The target was the medium/long-chain acyl-CoA thioesterase YigI from Alphaproteobacteria.

Target sequence: MLGPLQEAAVMTEFQPRSPDFRNWIRPVLGRQPFMQWLGVEVTCCDPGLVELAIRPRPEMTQHTGDLHAGVIAGLADNAAGGAAGTLTVPEGVPVTVEYKINFLAPARGERILARAQVLKPGRTLLIVEARVTAENRGETSLVATMLATMTPVAVPGLKPPPG

Starting minibinder sequence: SSLSLSGFGKMKNFREVLELYTSLMRRAQRDLDRELDRLGKGATREARQKAILKYHDRAKRISLAQHDRVEELEREEDERRRR

A model of the two together, with the target as the first chain:
């Protein structure tokens, strides 16, 4: 029986603007200084769908020992931007207009994953949903949900990666 | 000014759409606040999560409706420019 995250992924298919969108998106997600500081692993990068994973470190936690809310939000926001970017590059780089995040449970575990899915693409706005889960000793829990609005912005002089 | 590429600020109808859907979002937030008050401090985590996820789904529907309205305005503007 498929879980909600697997069912959501199966139900949506989008067409990227470029067949080589992964060459644009994966390096951005892996090479930004903030993403490197987080130690991000890109576990999924498909049209309209990006999943990022991190392994919590002590400097990422707040006084309670739980992952800091800002780390959770930053991970989800970057996943949402990546998901939108798979559909907008090379014509536009997605930027965040606004988001709303709901913290549902403490984030503790061996891995924290943010899975972002575009709900509606568009010329002016893209609506993206992200779900943040914590994996701990084989169990998975939903720790946050995000609803984000992205807009593509042209970046004059932006060069594609080779090949 | 010939700032046809200047973005949202020059589209009066977009401002009206943003104001409407901001109002709908605020109402959704107030409804969540009332539900959380009704549940009280003794509510289980499951009860709180259920209320918050219901709000999330409502906010999602509002955001998707806003998106549809923005796309309608874009199509109307494209048709107006084509004669």
């Amino acid at each position: 029986m498929l879980g909600p995250l697997q069912e959501a992924a199966v139900m949506t298919e989008f067409q990227p603007r470029s067949p080589d969108f992964r060459n644009w998106i994966r390096p951005v997600l892996g090479r930004q200084p903030f993403m490197q500081w987080l130690g991000v692993e890109v576990t999924c990068c498909d049209p309209g769908l990006v999943e990022l994973a991190i392994r919590p470190r002590p400097e990422m936690t707040q006084h309670t020992g739980d992952l800091h809310a800002g780390v959770i939000a930053g991970l989800a926001d970057n996943a949402a931007g990546g998901a939108a970017g798979t559909l907008t590059v090379p014509e536009g780089v997605p930027v965040t207009v606004e988001y709303k995040i709901n913290f549902l449970a403490p984030a503790r575990g061996e891995r924290i994953l943010a899975r972002a899915q575009v709900l509606k693409p568009g010329r002016t706005l893209l609506i993206v949903e992200a779900r943040v889960t914590a994996e701990n000793r084989g169990e998975t829990s939903l720790v946050a949900t995000m609803l984000a609005t992205m807009t593509p912005v042209a970046v004059p002089g932006l060069k594609p990666p080779p090949g | 000014s010939s700032l046809s590429l200047s973005g949202f600020g020059k589209m009066k109808n977009f401002r009206e759409v943003l104001e409407l859907y901001t109002s709908l979002m605020r109402r959704a937030q107030r409804d969540l606040d009332r539900e959380l008050d009704r549940l009280g401090k003794g509510a289980t985590r499951e009860a709180r999560q259920k209320a918050i996820l219901k709000y999330h789904d409502r906010a999602k529907r509002i955001s998707l409706a806003q998106h549809d309205r923005v796309e309608e305005l874009e199509r109307e503007e494209d048709e107006r420019r084509r004669r």

All structures and binding outcomes described here were predicted by computation, and none was measured in an experiment.

The first step was Q66M, in binder helix 3, and it improved predicted binding. Q66 had made no consistent contact with the target, whereas M66 lay against target L125, a plausible nonpolar partner for methionine. Elsewhere, binder Y21 gained a hydrogen bond to target E98, and binder Y55 lost its contact with target K100. Q66M entered the parent sequence, the best design so far, on which each new step was built.

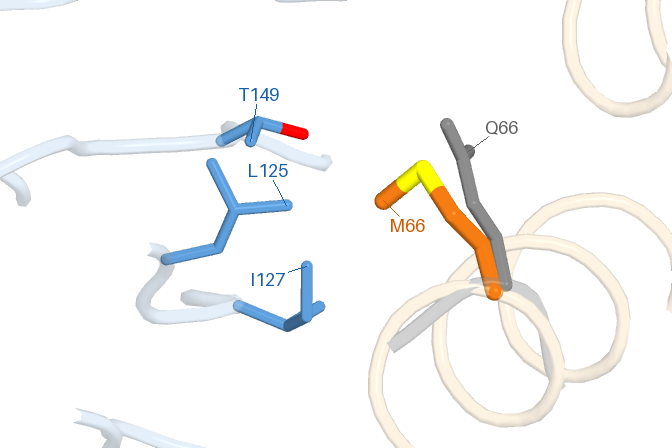
Q66M is shown with target L125, I127 and T149, with the old side chain in gray, the new one in orange and target residues in blue. Only one of the repeated predictions is pictured each time, with dashes for its possible hydrogen bonds; the text goes by what most predictions agree on, which may be fewer bonds.

Step 2, L64F+E74D, also improved predicted binding. F64 touched the same target residues as the leucine had, L119, K120 and I127, and its ring may have covered this largely nonpolar patch more fully. The shorter D74 kept a hydrogen bond to target T124 and traded packing against target R123 for a backbone hydrogen bond. Binder E71 also engaged the target loop from G122 to T124. Neither mutation could be credited alone, and both were carried forward.

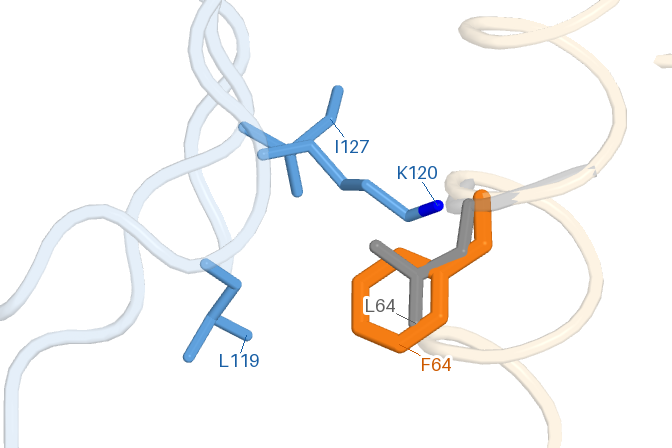
L64F is shown beside target L119, K120 and I127.

With I52M in step 3, predicted binding was essentially unchanged. Isoleucine had rested against target N102 and L104, while methionine kept only L104, so the N102 contact appeared dispensable. The parent sequence retained I52.

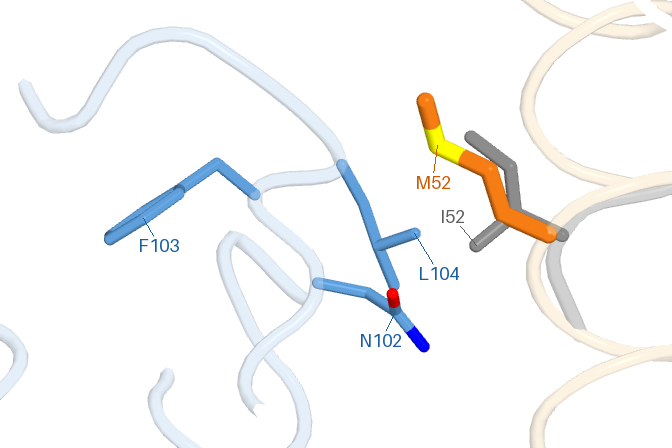
I52M is shown with target N102, F103 and L104.

Step 4 introduced V70A+D74Y, which reduced predicted binding. V70 had touched target T124 and L125, but the smaller alanine reached only L125. Y74 lay against target R123 and T124 without the aspartate's hydrogen bonds, and binder D78 lost its salt bridge to R123. Either thinner packing or the loss of polar contacts could have been responsible. Neither mutation was kept.

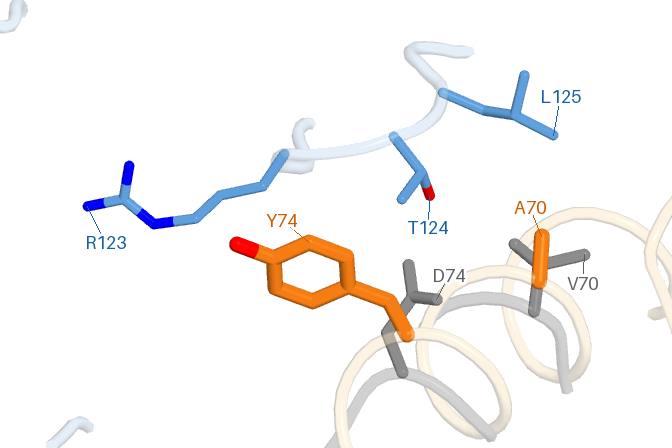
V70A+D74Y is shown with target R123, T124 and L125.

Predicted binding fell sharply with H56T+D74L in step 5. H56 had formed a hydrogen bond to target E129, whereas the shorter threonine only grazed target N102 and T145. L74 touched target R123, but its side chain could not replace the hydrogen bond to target T124. Removing polar contacts at separate sites probably explained the loss, and the pair was discarded.

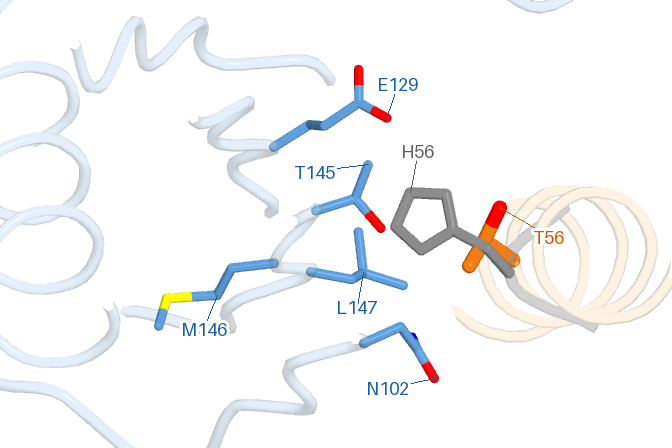
H56T is shown among target N102, E129, T145, M146 and L147.

In step 6, I52L+F64H greatly reduced predicted binding and was not retained. L52 held on to target L104 but not N102. H64 kept only target K120, giving up the phenylalanine's contacts with L119 and I127, and binder H67 lost its hydrogen bond to the backbone of target L125. A smaller, more polar ring seemed a poor match for that patch, although this step alone could not separate the mutations.

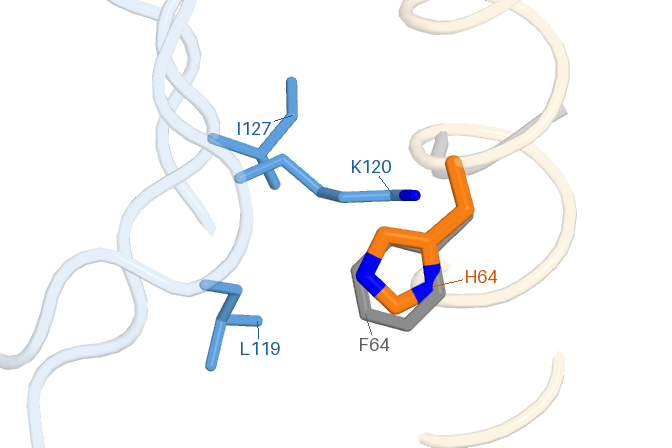
F64H is shown beside target L119, K120 and I127.

H56R+D74E, the seventh step, was expected to hurt binding badly. R56 replaced the histidine's hydrogen bond to target E129 with a salt bridge and touched target T145, but it also brought a positive charge close to target R131. E74, a return to the starting residue, formed a salt bridge with target R123 and kept a hydrogen bond to T124. Repulsion from R131 may have outweighed the new salt bridges, though a cost from E74 could not be excluded. The parent sequence stood.

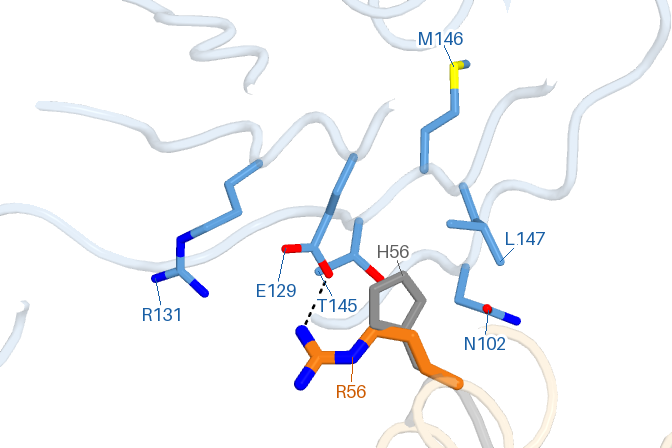
H56R is shown among target N102, E129, R131, T145, M146 and L147.

Step 8 was D68P, and predicted binding was reduced. The salt bridge from D68 to target K120 disappeared, proline made no lasting contact in its place, and binder F64 came away from target I127. Proline lacks the backbone amide hydrogen that a helix uses, so distortion of helix 3 may have added to the cost of losing the charge. D68 stayed.

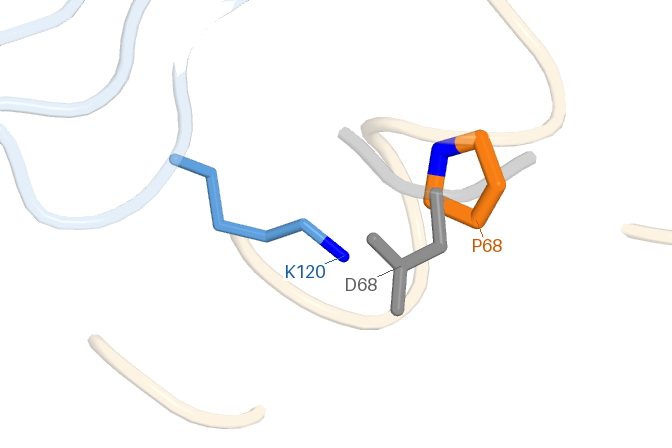
D68P is shown with target K120.

Q49P left predicted binding about the same in step 9. Glutamine had packed against target L104 and formed a hydrogen bond to its backbone, while proline only brushed that residue. Those contacts apparently contributed little, and proline may have been easier to accommodate this early in the helix. The mutation was not adopted.

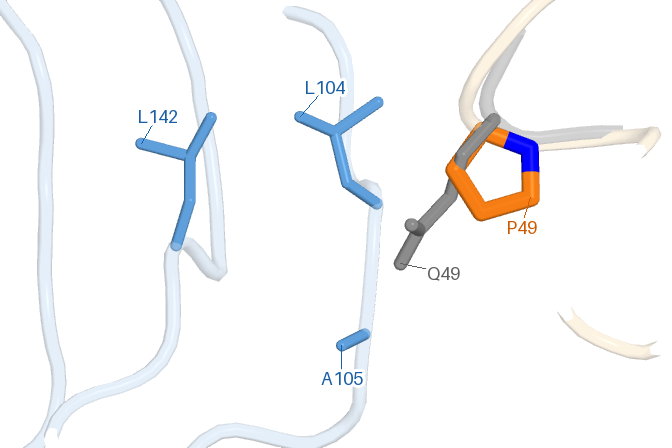
Q49P is shown near target L104, A105 and L142.

Step 10 made I52L alone, with no appreciable change in predicted binding, and the parent sequence was kept. Leucine met target N102 and L104 just as isoleucine had. This pointed to F64H as the likely source of the large loss in step 6.

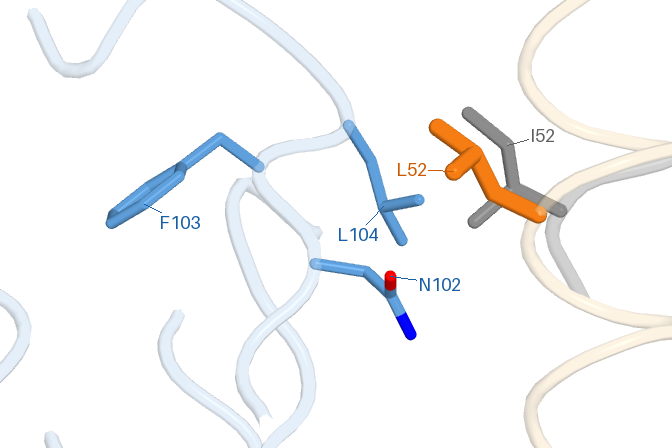
I52L is shown with target N102, F103 and L104.

In step 11, H56A reduced predicted binding and was dropped. Alanine could not form the hydrogen bond to target E129 and made only glancing contact with target N102. As a single mutation, it gave direct support for a role of the histidine side chain, whose length and hydrogen bonding seemed suited to this part of the target's sheet.

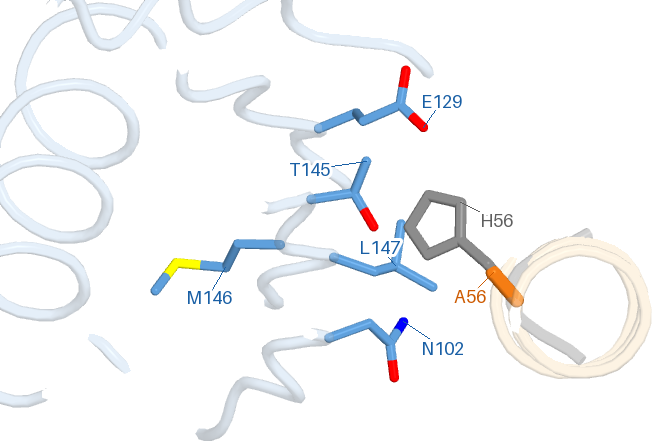
H56A is shown among target N102, E129, T145, M146 and L147.

A59M+F64W followed in step 12 and lowered predicted binding substantially. A59 had scarcely reached target K100 and L147, and methionine made firmer contact with K100. W64 kept target L119 and K120 but lost I127, while binder E71 lost contacts along target G122 to T124. Tryptophan may have been too bulky to sit as phenylalanine did, but the effect of M59 was not isolated. Both mutations were set aside.

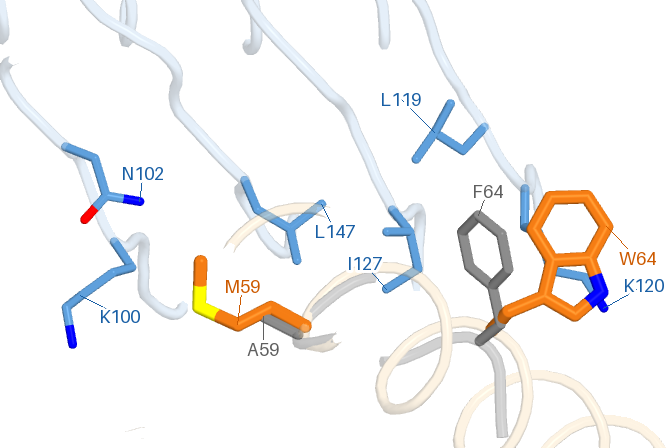
A59M+F64W is shown with target K100, N102, L119, K120, I127 and L147.

After Y21E+I52L in step 13, predicted binding was roughly unchanged. L52 again preserved the contacts with target N102 and L104. In binder helix 2, E21 gave up the tyrosine's hydrogen bond to target E98 and placed a like charge near it. The contacts did not explain why this carried no evident penalty. The parent sequence remained as it was.

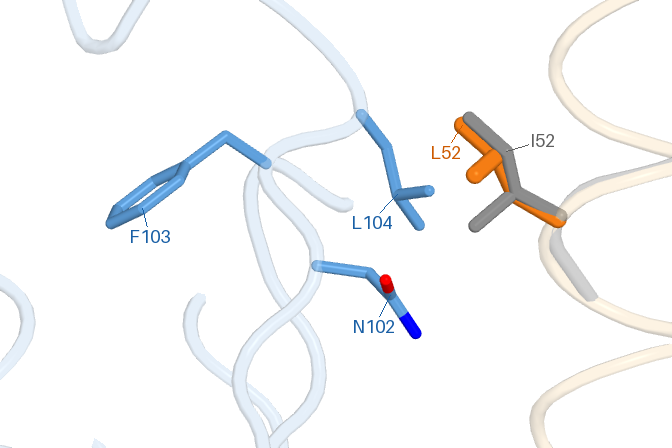
I52L is shown beside target N102, F103 and L104.

Step 14, L53R+M66I, strongly reduced predicted binding and was discarded. In the parent sequence, L53 had only lightly touched target L104 and T145, and arginine found no stable partner. M66 had skimmed target L125, I127 and T149, whereas isoleucine skimmed only L125. Binder H67 and E71 lost hydrogen bonds to the backbone of the target loop. The small changes at the mutated positions did not readily account for so large a drop.

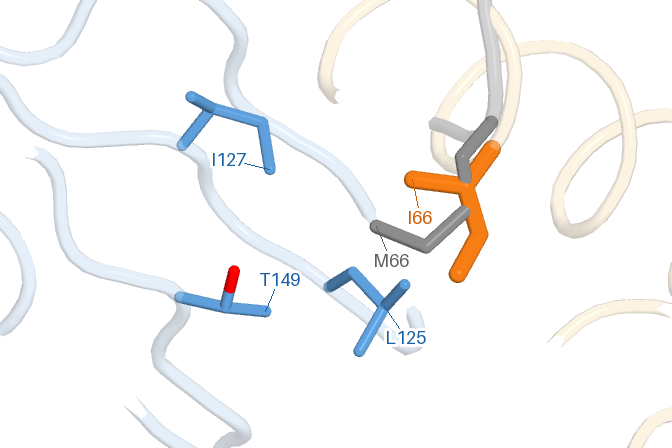
M66I is shown with target L125, I127 and T149.

I52K, in step 15, was expected to help binding and joined the parent sequence. Lysine preserved the isoleucine's packing against target N102 and L104 and added a hydrogen bond to the backbone of target F103. Its long hydrocarbon stem and terminal amine can serve both purposes, which may explain a gain that methionine and leucine had not delivered. Binder E71 lost some loop contacts, as it had in both neutral and unfavorable steps, so these seemed a poor guide to the outcome.

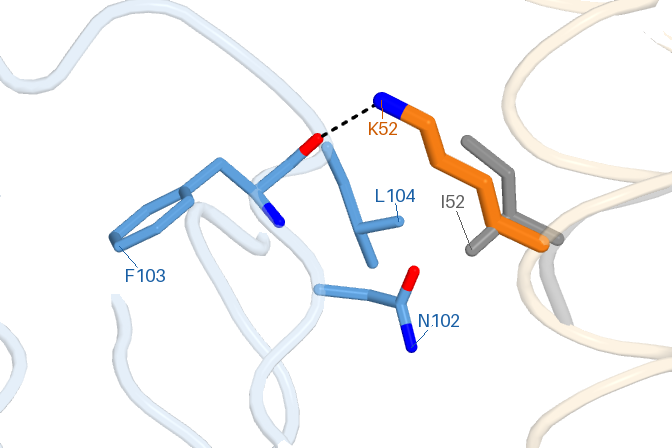
I52K is shown with target N102, F103 and L104.

The best design carried I52K+L64F+Q66M+E74D. Its predicted binding was far better than that of the starting design, and its interface was modelled with confidence.

Final sequence: SSLSLSGFGKMKNFREVLELYTSLMRRAQRDLDRELDRLGKGATREARQKAKLKYHDRAKRISFAMHDRVEELDREEDERRRR

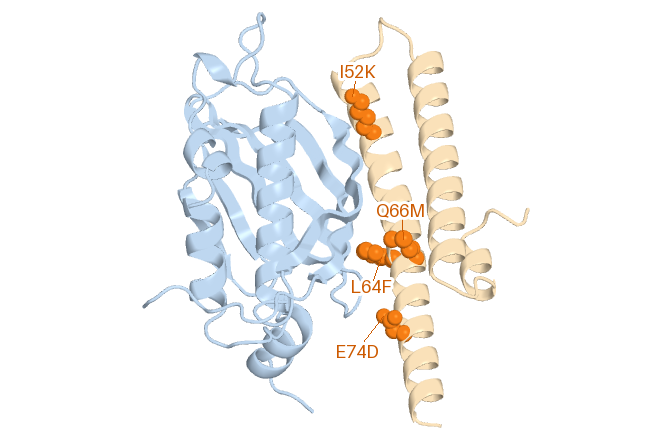
The whole final complex is shown with the target in pale blue, the binder in pale orange and the side chains that differ from the start as orange spheres.

Overall, the predictions favored a binder that laid helix 3 across the target's strands and the loop from P121 to L125. On the strands, they favored lysine at binder position 52, combining packing with a hydrogen bond to the backbone of target F103, and histidine at 56, facing target E129 alongside binder K60. The nonpolar surface around target L119, I127 and L125 was best served by phenylalanine at binder position 64 and methionine at 66, with binder H67 and V70 continuing the contact onto the loop. Acidic residues at binder positions 68, 74 and 78 matched target K120 and R123.

The predictions argued against alanine at binder position 56 and proline at 68. With less certainty, because the mutations came in pairs, they also disfavored threonine or arginine at 56, histidine or tryptophan at 64, tyrosine or leucine at 74, and the combination of arginine at 53 with isoleucine at 66. Binder positions 21 and 49 appeared more tolerant, at least of the substitutions tried.